# Fitting an antibody to the helical face of a DUF2007 protein

How does an antibody grip a surface where charged and oily side chains sit side by side? On this bacterial DUF2007 domain-containing protein, acids and arginines surround a small nonpolar patch. Covering the patch means also accommodating charges that are costly to remove from water.

Target: MKELFRSNDPVRMSAATSLLEAEGIVTFQMDQHMSVLEGSIGVLPARLMVADRDEFAARAILRDTGLDD

Starting antibody Fv: VH: EVQLVESGGDLVKPGGSLKLSCAASGFNVNEYWMSWVRQTPDKRLEWVATILKVSGTTYYPDTVKGRFTISRDNAKNTLYLQMSSLKSEDTAMYYCTRDGYNDNYNPGPFEYWGQGTSVTVSS VL: NIMMTQSPSSLAVSAGEKVTMNCKSSQSLFDDNNGNNYLAWYQQKPGQSPKLLIYWASTRDSGVPDRFTGSGSGTDFTLTISSVQTEDLAVYYCHQSYSLSGHTFGGGTKLEIK

The two are predicted to dock like this:
Amino acid sequence: MKELFRSNDPVRMSAATSLLEAEGIVTFQMDQHMSVLEGSIGVLPARLMVADRDEFAARAILRDTGLDD
Amino acid sequence: EVQLVESGGDLVKPGGSLKLSCAASGFNVNEYWMSWVRQTPDKRLEWVATILKVSGTTYYPDTVKGRFTISRDNAKNTLYLQMSSLKSEDTAMYYCTRDGYNDNYNPGPFEYWGQGTSVTVSS
Amino acid sequence: NIMMTQSPSSLAVSAGEKVTMNCKSSQSLFDDNNGNNYLAWYQQKPGQSPKLLIYWASTRDSGVPDRFTGSGSGTDFTLTISSVQTEDLAVYYCHQSYSLSGHTFGGGTKLEIK
Repeated sequence: MKELFRSNDPVRMSAATSLLEAEGIVTFQMDQHMSVLEGSIGVLPARLMVADRDEFAARAILRDTGLDD
Repeated sequence: EVQLVESGGDLVKPGGSLKLSCAASGFNVNEYWMSWVRQTPDKRLEWVATILKVSGTTYYPDTVKGRFTISRDNAKNTLYLQMSSLKSEDTAMYYCTRDGYNDNYNPGPFEYWGQGTSVTVSS
Repeated sequence: NIMMTQSPSSLAVSAGEKVTMNCKSSQSLFDDNNGNNYLAWYQQKPGQSPKLLIYWASTRDSGVPDRFTGSGSGTDFTLTISSVQTEDLAVYYCHQSYSLSGHTFGGGTKLEIK
């Protein structure tokens, strides 16, 4: 599994997930429960993950839309 | 064996329309990102369109956006470039290309090219 | 748009000589998340379509002879042919694929064999 980026911004996470999944790339959000719960959002960013074979395509899509970090 | 064979290039007048075809063999066009690249008479290469393999999302440079449409017919295993409002600067050899991405490799460049089809826009 | 500048525009060498040609981008092509540079090199022999030689700045495509070496990172890239053969007569293009909507090519370097 490859980490594409980390973010506390649910809009960015949702936008990235939607773009990648539209291209058939399965995404995984790690630590989502901690980031979605309001208590510690600022200190526990979620990680957007993809399978190794999808990393190149995923980064290309995100870079084109400005969602990469 | 991967092959890409372009056809449909012609002499057209400015403002005219033309549809290019690219017959693919050795792979399915819906399994790879596919692109069109043109080579102008001064030998410069210019990317003109890409279609993504699953979503079918399309991308164009500003020079052709709104005038060119990339599409595919998966049943015919064929890629298309519909060109409209043609200008003299659209005169070029048009190549169909396959992105090098696959399950085990991740190059991102244009790995396979056809032989090209010639488009001339002249009055 | 990322501008790609190649130099020299042409050169002529004898068979067996070493050749170096350069490609410069107006922005970095390096992605520090995966360590790759989104830079490719193509060879176009007279009357033929372009052929991929090098991708990710330094990885040879399948079937490309060892004499072709890509190097560089960020904004400055080099294609080296260690011992030029007569069949290497071609125009060589660099290409950046940093974004899906912004592919650009260098103007080419024409290699002639004396």

All structures and binding outcomes here are predictions from modeled complexes, not measurements. Numbering is sequential along each chain; antibody residues are marked VH or VL, and unmarked residues are the target's.

Initially, VH W33 and CDR-H2 hydrogen-bond to E23, while VL Y38 and VL W56 lie against F56. VL D31 forms a salt bridge with R63, and CDR-L3 meets A60, I61, R63 and D64. Each variant is built from, and compared with, the best design so far.

## The edges of the site

What follows from VH Y59->N with VL N33->R?

Prediction: The variant ranks worse. VH Y59 only grazed D64, and VL N33 rested against R59. Arginine there could repel R59, but the new complex is too uncertain to show a cause.

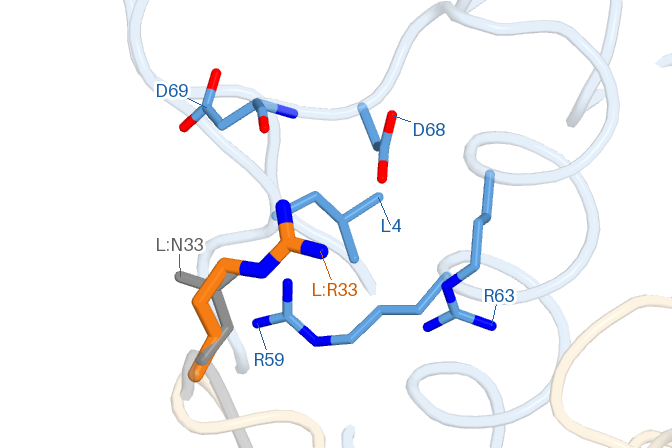
VL N33->R near R59 and R63, with the old side chain gray, the new one orange and target residues blue. In every panel, a dashed line is a polar contact in that particular model; the text counts only contacts that most of the models share.

How does VH V54->G with VH N106->Y fare?

Prediction: Computed binding goes down, and no reliable pose emerges. VH V54 touched E23 and G24 and hydrogen-bonded to E23 through its backbone; VH N106 brushed R53. Glycine may loosen CDR-H2, though the tyrosine could equally be responsible.

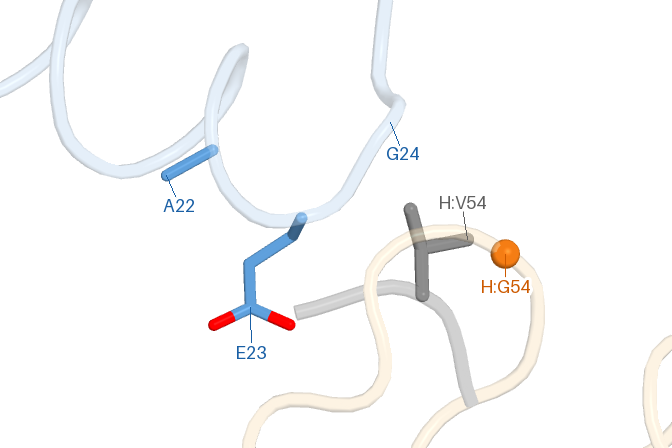
VH V54->G beside A22, E23 and G24.

## CDR-L1 and the face around F56

What happens with VL D32->K and VL N36->K?

Prediction: Predicted affinity is higher, and both mutations are kept. Neither original residue had a steady contact. Now VL K32 hydrogen-bonds to the D69 backbone, VL K36 lies against F56, and VH Y101 gains a backbone hydrogen bond with A57. Lysine's length plausibly helps, offering reach and a hydrocarbon stretch suited to an aromatic ring.

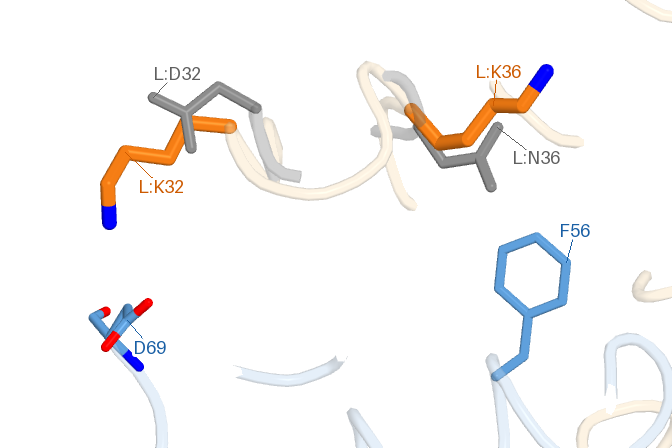
VL N36->K and VL D32->K with F56 and D69.

Where do VH N104->G, VL D31->E and VL Y38->F lead?

Prediction: This variant is superior by the score, so all three carry forward. The longer VL E31 keeps the R63 salt bridge and also reaches R59, while VL F38 retains the F56 contact. VH G104 gives up asparagine's contacts with R53, F56 and the D52 backbone, but neighboring VH Y105 now lies against R53 and hydrogen-bonds to it.

Elsewhere, VH S55 gains contact with A22, while the VH W33 contact with A60, the VH V54 contact with G24 and the VH Y101 bond disappear. No single mutation can take the credit.

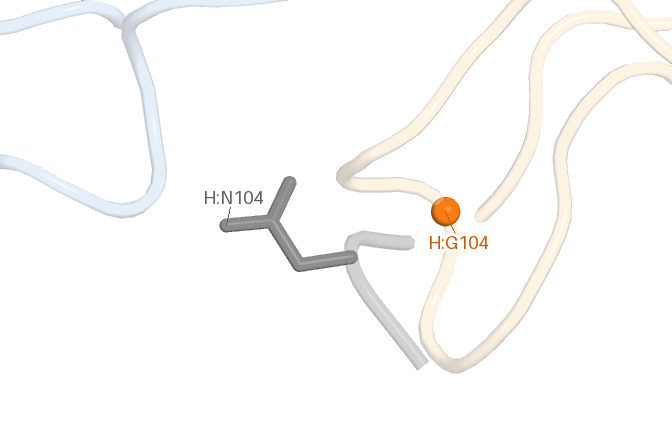
VH N104->G, with the old binder laid onto the new pose.

What is the effect of VL N34->D plus VL L100->G?

Prediction: Computed binding goes down sharply, and the antibody docks differently. VL N34 lay against F56, whereas the aspartate scarcely reaches R53. VL L100 covered I61 and D64; the glycine instead makes a backbone hydrogen bond with R53. Losing leucine's nonpolar bulk may remove an anchor for the earlier pose.

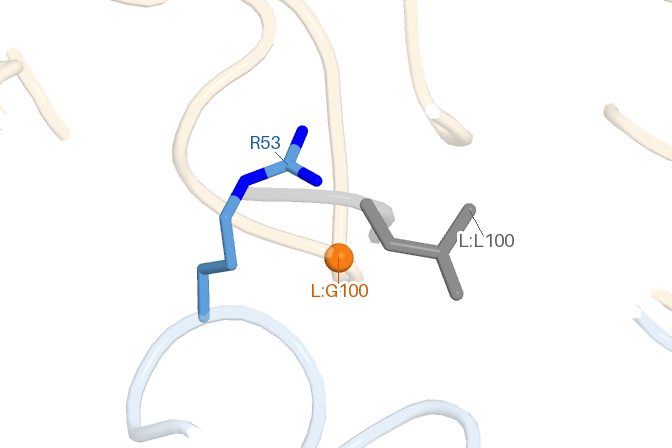
VL L100->G near R53, with the old binder laid onto the new pose.

## Contacts with E23, R53 and R59

How do VH L52->P and VL N33->E compare with the best design so far?

Prediction: Predicted affinity is much lower. VL E33 touches R59 as asparagine did, but proline largely loses leucine's contact with E23. VH W33 lets go of E23, A57 and I61, and new E23 hydrogen bonds from VH T57 and VH Y59 apparently cannot compensate. Proline may distort the setting that holds the tryptophan in place.

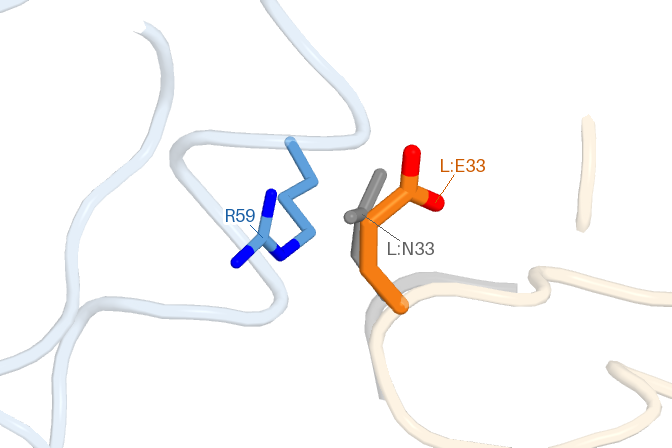
VL N33->E next to R59.

What comes of VH Y105->R with VL N34->T?

Prediction: The pair ranks worse. VL T34 keeps F56 and adds E55, but VH R105 only skims R53 and F56, losing tyrosine's hold on R53. VL E31 also loses R59 and its R63 salt bridge. Bringing one arginine toward another is a plausible cost.

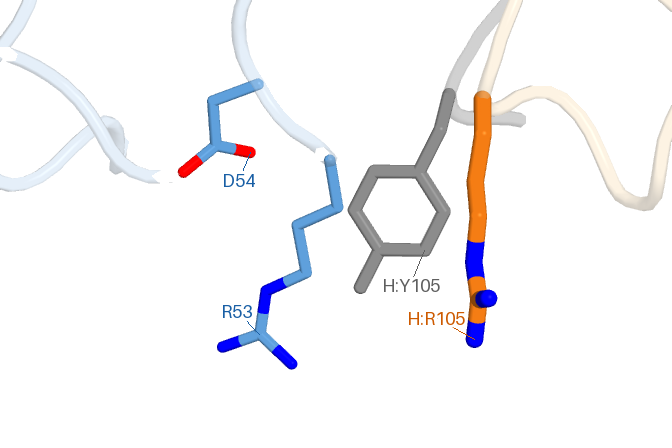
VH Y105->R with R53 and D54.

What about VL N33->E, VL S99->L and VL H103->Q together?

Prediction: The combination is inferior by the score. VL E33 still meets R59, VL L99 grazes R63 and D64 where serine grazed D64, and VL position 103 has no steady contact either way. These contacts explain little, although VH Y105 loses its R53 hydrogen bond and VL L100 loses I61.

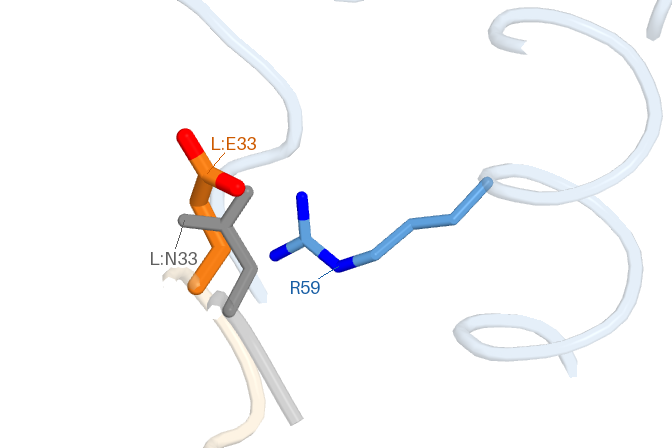
VL N33->E alongside R59.

How does the complex respond to VH L52->R and VL S99->N?

Prediction: Predicted affinity decreases greatly, leaving no trustworthy pose. VH L52 sat against E23, while VL S99 hardly met D64. Arginine looks complementary to E23, but may not fit where the more compact leucine did.

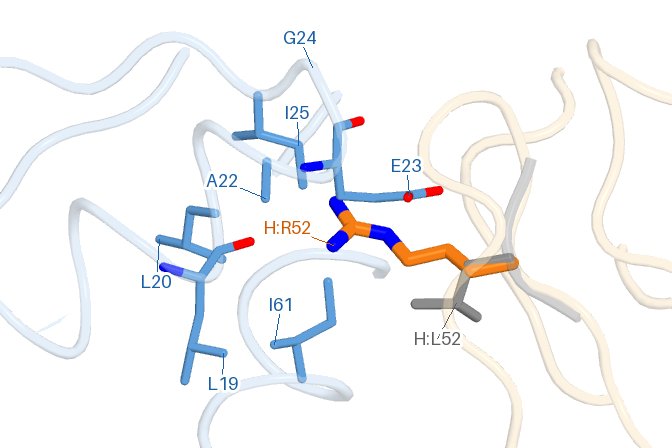
VH L52->R near A22, E23 and G24, with the variant laid onto the earlier pose.

What do VH N106->Y and VL N34->S do?

Prediction: The variant ranks far worse and cannot be placed with confidence. VH N106 brushed F56, and VL N34 contacted it more fully. Both variants containing VH Y106 lack a dependable pose, suggesting that the ring is poorly accommodated, though it is never tested alone.

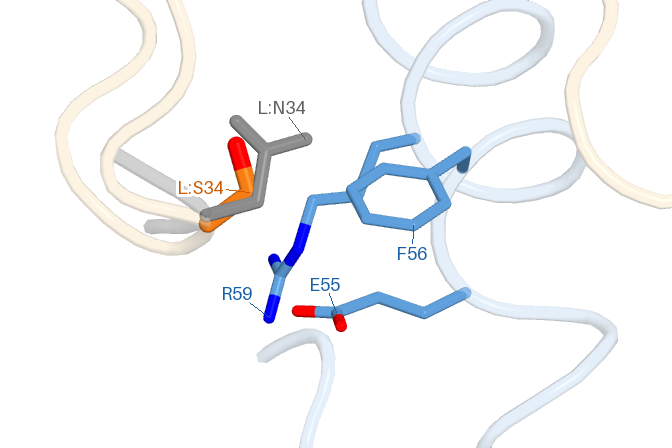
VL N34->S with E55, F56 and R59.

## The light-chain loops and CDR-H2

What results from pairing VL N33->E with VL N34->T?

Prediction: Computed binding goes up, and this becomes the best design so far. VL E33 maintains the R59 contact and brings a complementary charge, although no salt bridge appears. VL T34 touches E55 as well as F56, perhaps suiting that mixed surface with its hydroxyl and methyl groups. Both mutations appeared in losing variants, so either their earlier partners were costly or these two work best together.

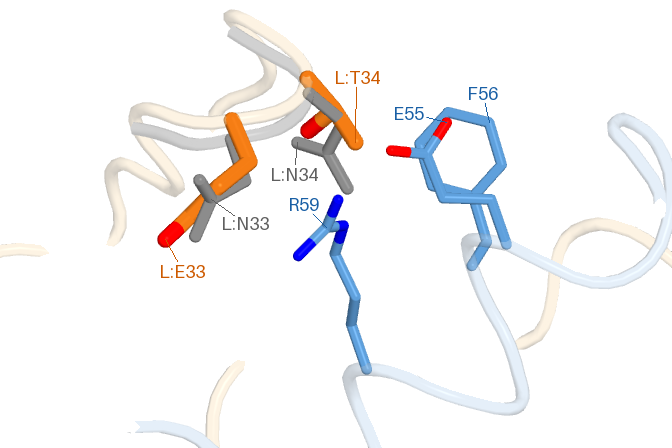
VL N34->T and VL N33->E with E55, F56 and R59.

How do VL E31->D and VL T34->L perform?

Prediction: Predicted affinity is far lower. VL D31 keeps the R63 salt bridge but no longer reaches R59. VL L34 adds R59 to its E55 and F56 contacts, yet VH P107 loses F56. The shorter acid, crowding by leucine, or both may outweigh the added contact.

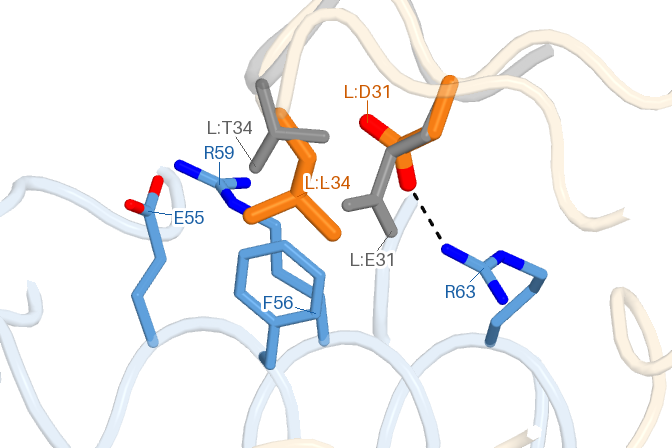
VL T34->L and VL E31->D with E55, F56, R59 and R63.

What happens with VH S55->M and VL S101->Y?

Prediction: Computed binding goes down steeply, and the docking becomes uncertain. Both serines hydrogen-bonded to a target acid through side chain and backbone, VH S55 to E23 and VL S101 to D64. VH S55 also held A22. Bulkier residues probably cannot reproduce that close geometry.

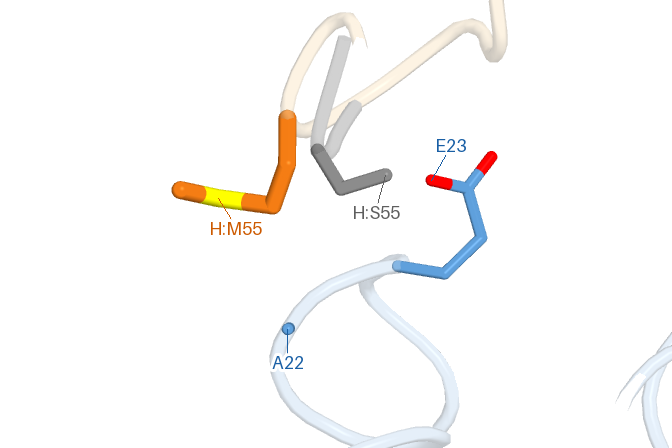
VH S55->M beside A22 and E23, with the variant laid onto the earlier pose.

What if VL E31->D and VL F38->Y restore two starting residues?

Prediction: The variant is markedly inferior by the score. The pose shifts and both residues land against R53, VL D31 leaving R59 and R63, and VL Y38 leaving F56. VL T34 and VL K36 also lose F56, and VH W33 loses A57. This supports keeping glutamate and phenylalanine without separating their contributions.

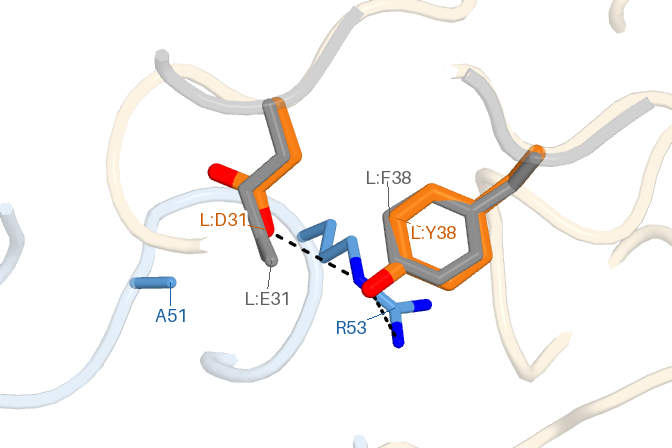
VL E31->D and VL F38->Y near A51 and R53, with the old binder laid onto the new pose.

Where does VL E33->N with VL T34->F rank?

Prediction: It ranks much worse. The mutated positions keep their partners, R59 for VL N33 and E55 and F56 for VL F34. However, VL K36 and VL W56 lose F56, and VL E31 loses R59. The new ring may displace its neighbors, while asparagine removes a charge complementary to R59.

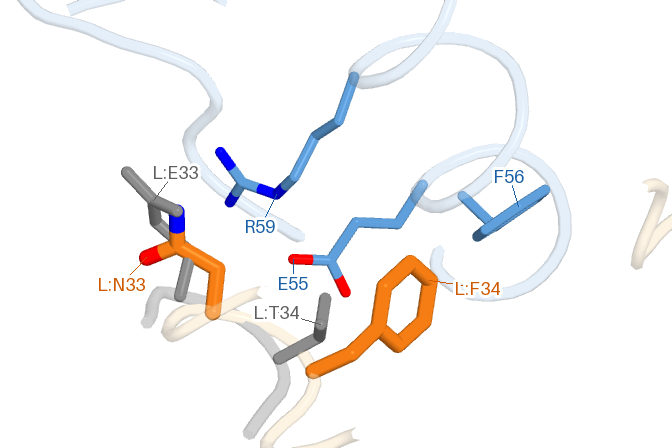
VL T34->F and VL E33->N with E55, F56 and R59.

What is the outcome of VH S55->D, VL K36->R and VL Y98->E?

Prediction: Predicted affinity decreases substantially, with no dependable pose. The original residues engaged A22 and E23, F56, and R63, respectively. Aspartate beside E23 could be repulsive, and glutamate lacks tyrosine's broad surface for R63, but the cause remains unresolved.

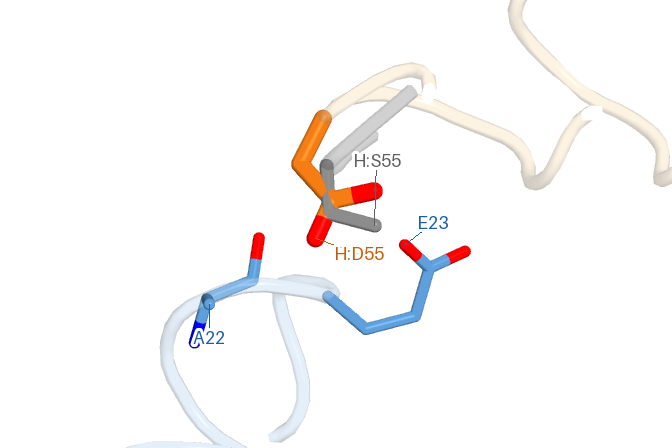
VH S55->D near A22 and E23, with the variant laid onto the earlier pose.

## What this target wants

The best design overall carries VH N104->G and VL D31->E, D32->K, N33->E, N34->T, N36->K and Y38->F. It ranks far better than the start, and its interface is modeled with confidence.

Final design: VH: EVQLVESGGDLVKPGGSLKLSCAASGFNVNEYWMSWVRQTPDKRLEWVATILKVSGTTYYPDTVKGRFTISRDNAKNTLYLQMSSLKSEDTAMYYCTRDGYNDGYNPGPFEYWGQGTSVTVSS VL: NIMMTQSPSSLAVSAGEKVTMNCKSSQSLFEKETGKNFLAWYQQKPGQSPKLLIYWASTRDSGVPDRFTGSGSGTDFTLTISSVQTEDLAVYYCHQSYSLSGHTFGGGTKLEIK

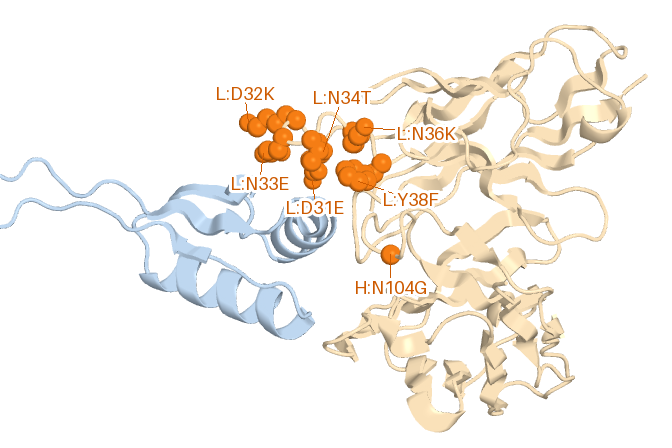
The whole final complex, target pale blue and binder pale orange, with side chains that differ from the start as orange spheres.

The predictions favor surrounding F56 with aromatic and aliphatic surface from VL K36, VL F38, VL W56 and VH P107, with compact VL T34 at its E55 edge. For the arginines, they favor glutamates at VL 31 and VL 33 near R59, the former also bridging to R63, and tyrosines at VH 105 for R53 and VL 98 for R63.

The target's acids appear to suit small hydrogen-bond donors, VH S55 at E23 and VL S101 at D64. Larger side chains complete those sites: VH L52 and VH V54 against E23, VH W33 spanning E23, A57 and I61, and VL L100 covering I61 and D64.

Although mutations are never tested singly, the predictions argue against facing target charges with like charges, enlarging the two serines, replacing the two leucines, shortening VL E31, or adding bulk at VL 34 or VH 106. They favor new contacts that leave the neighboring ones intact.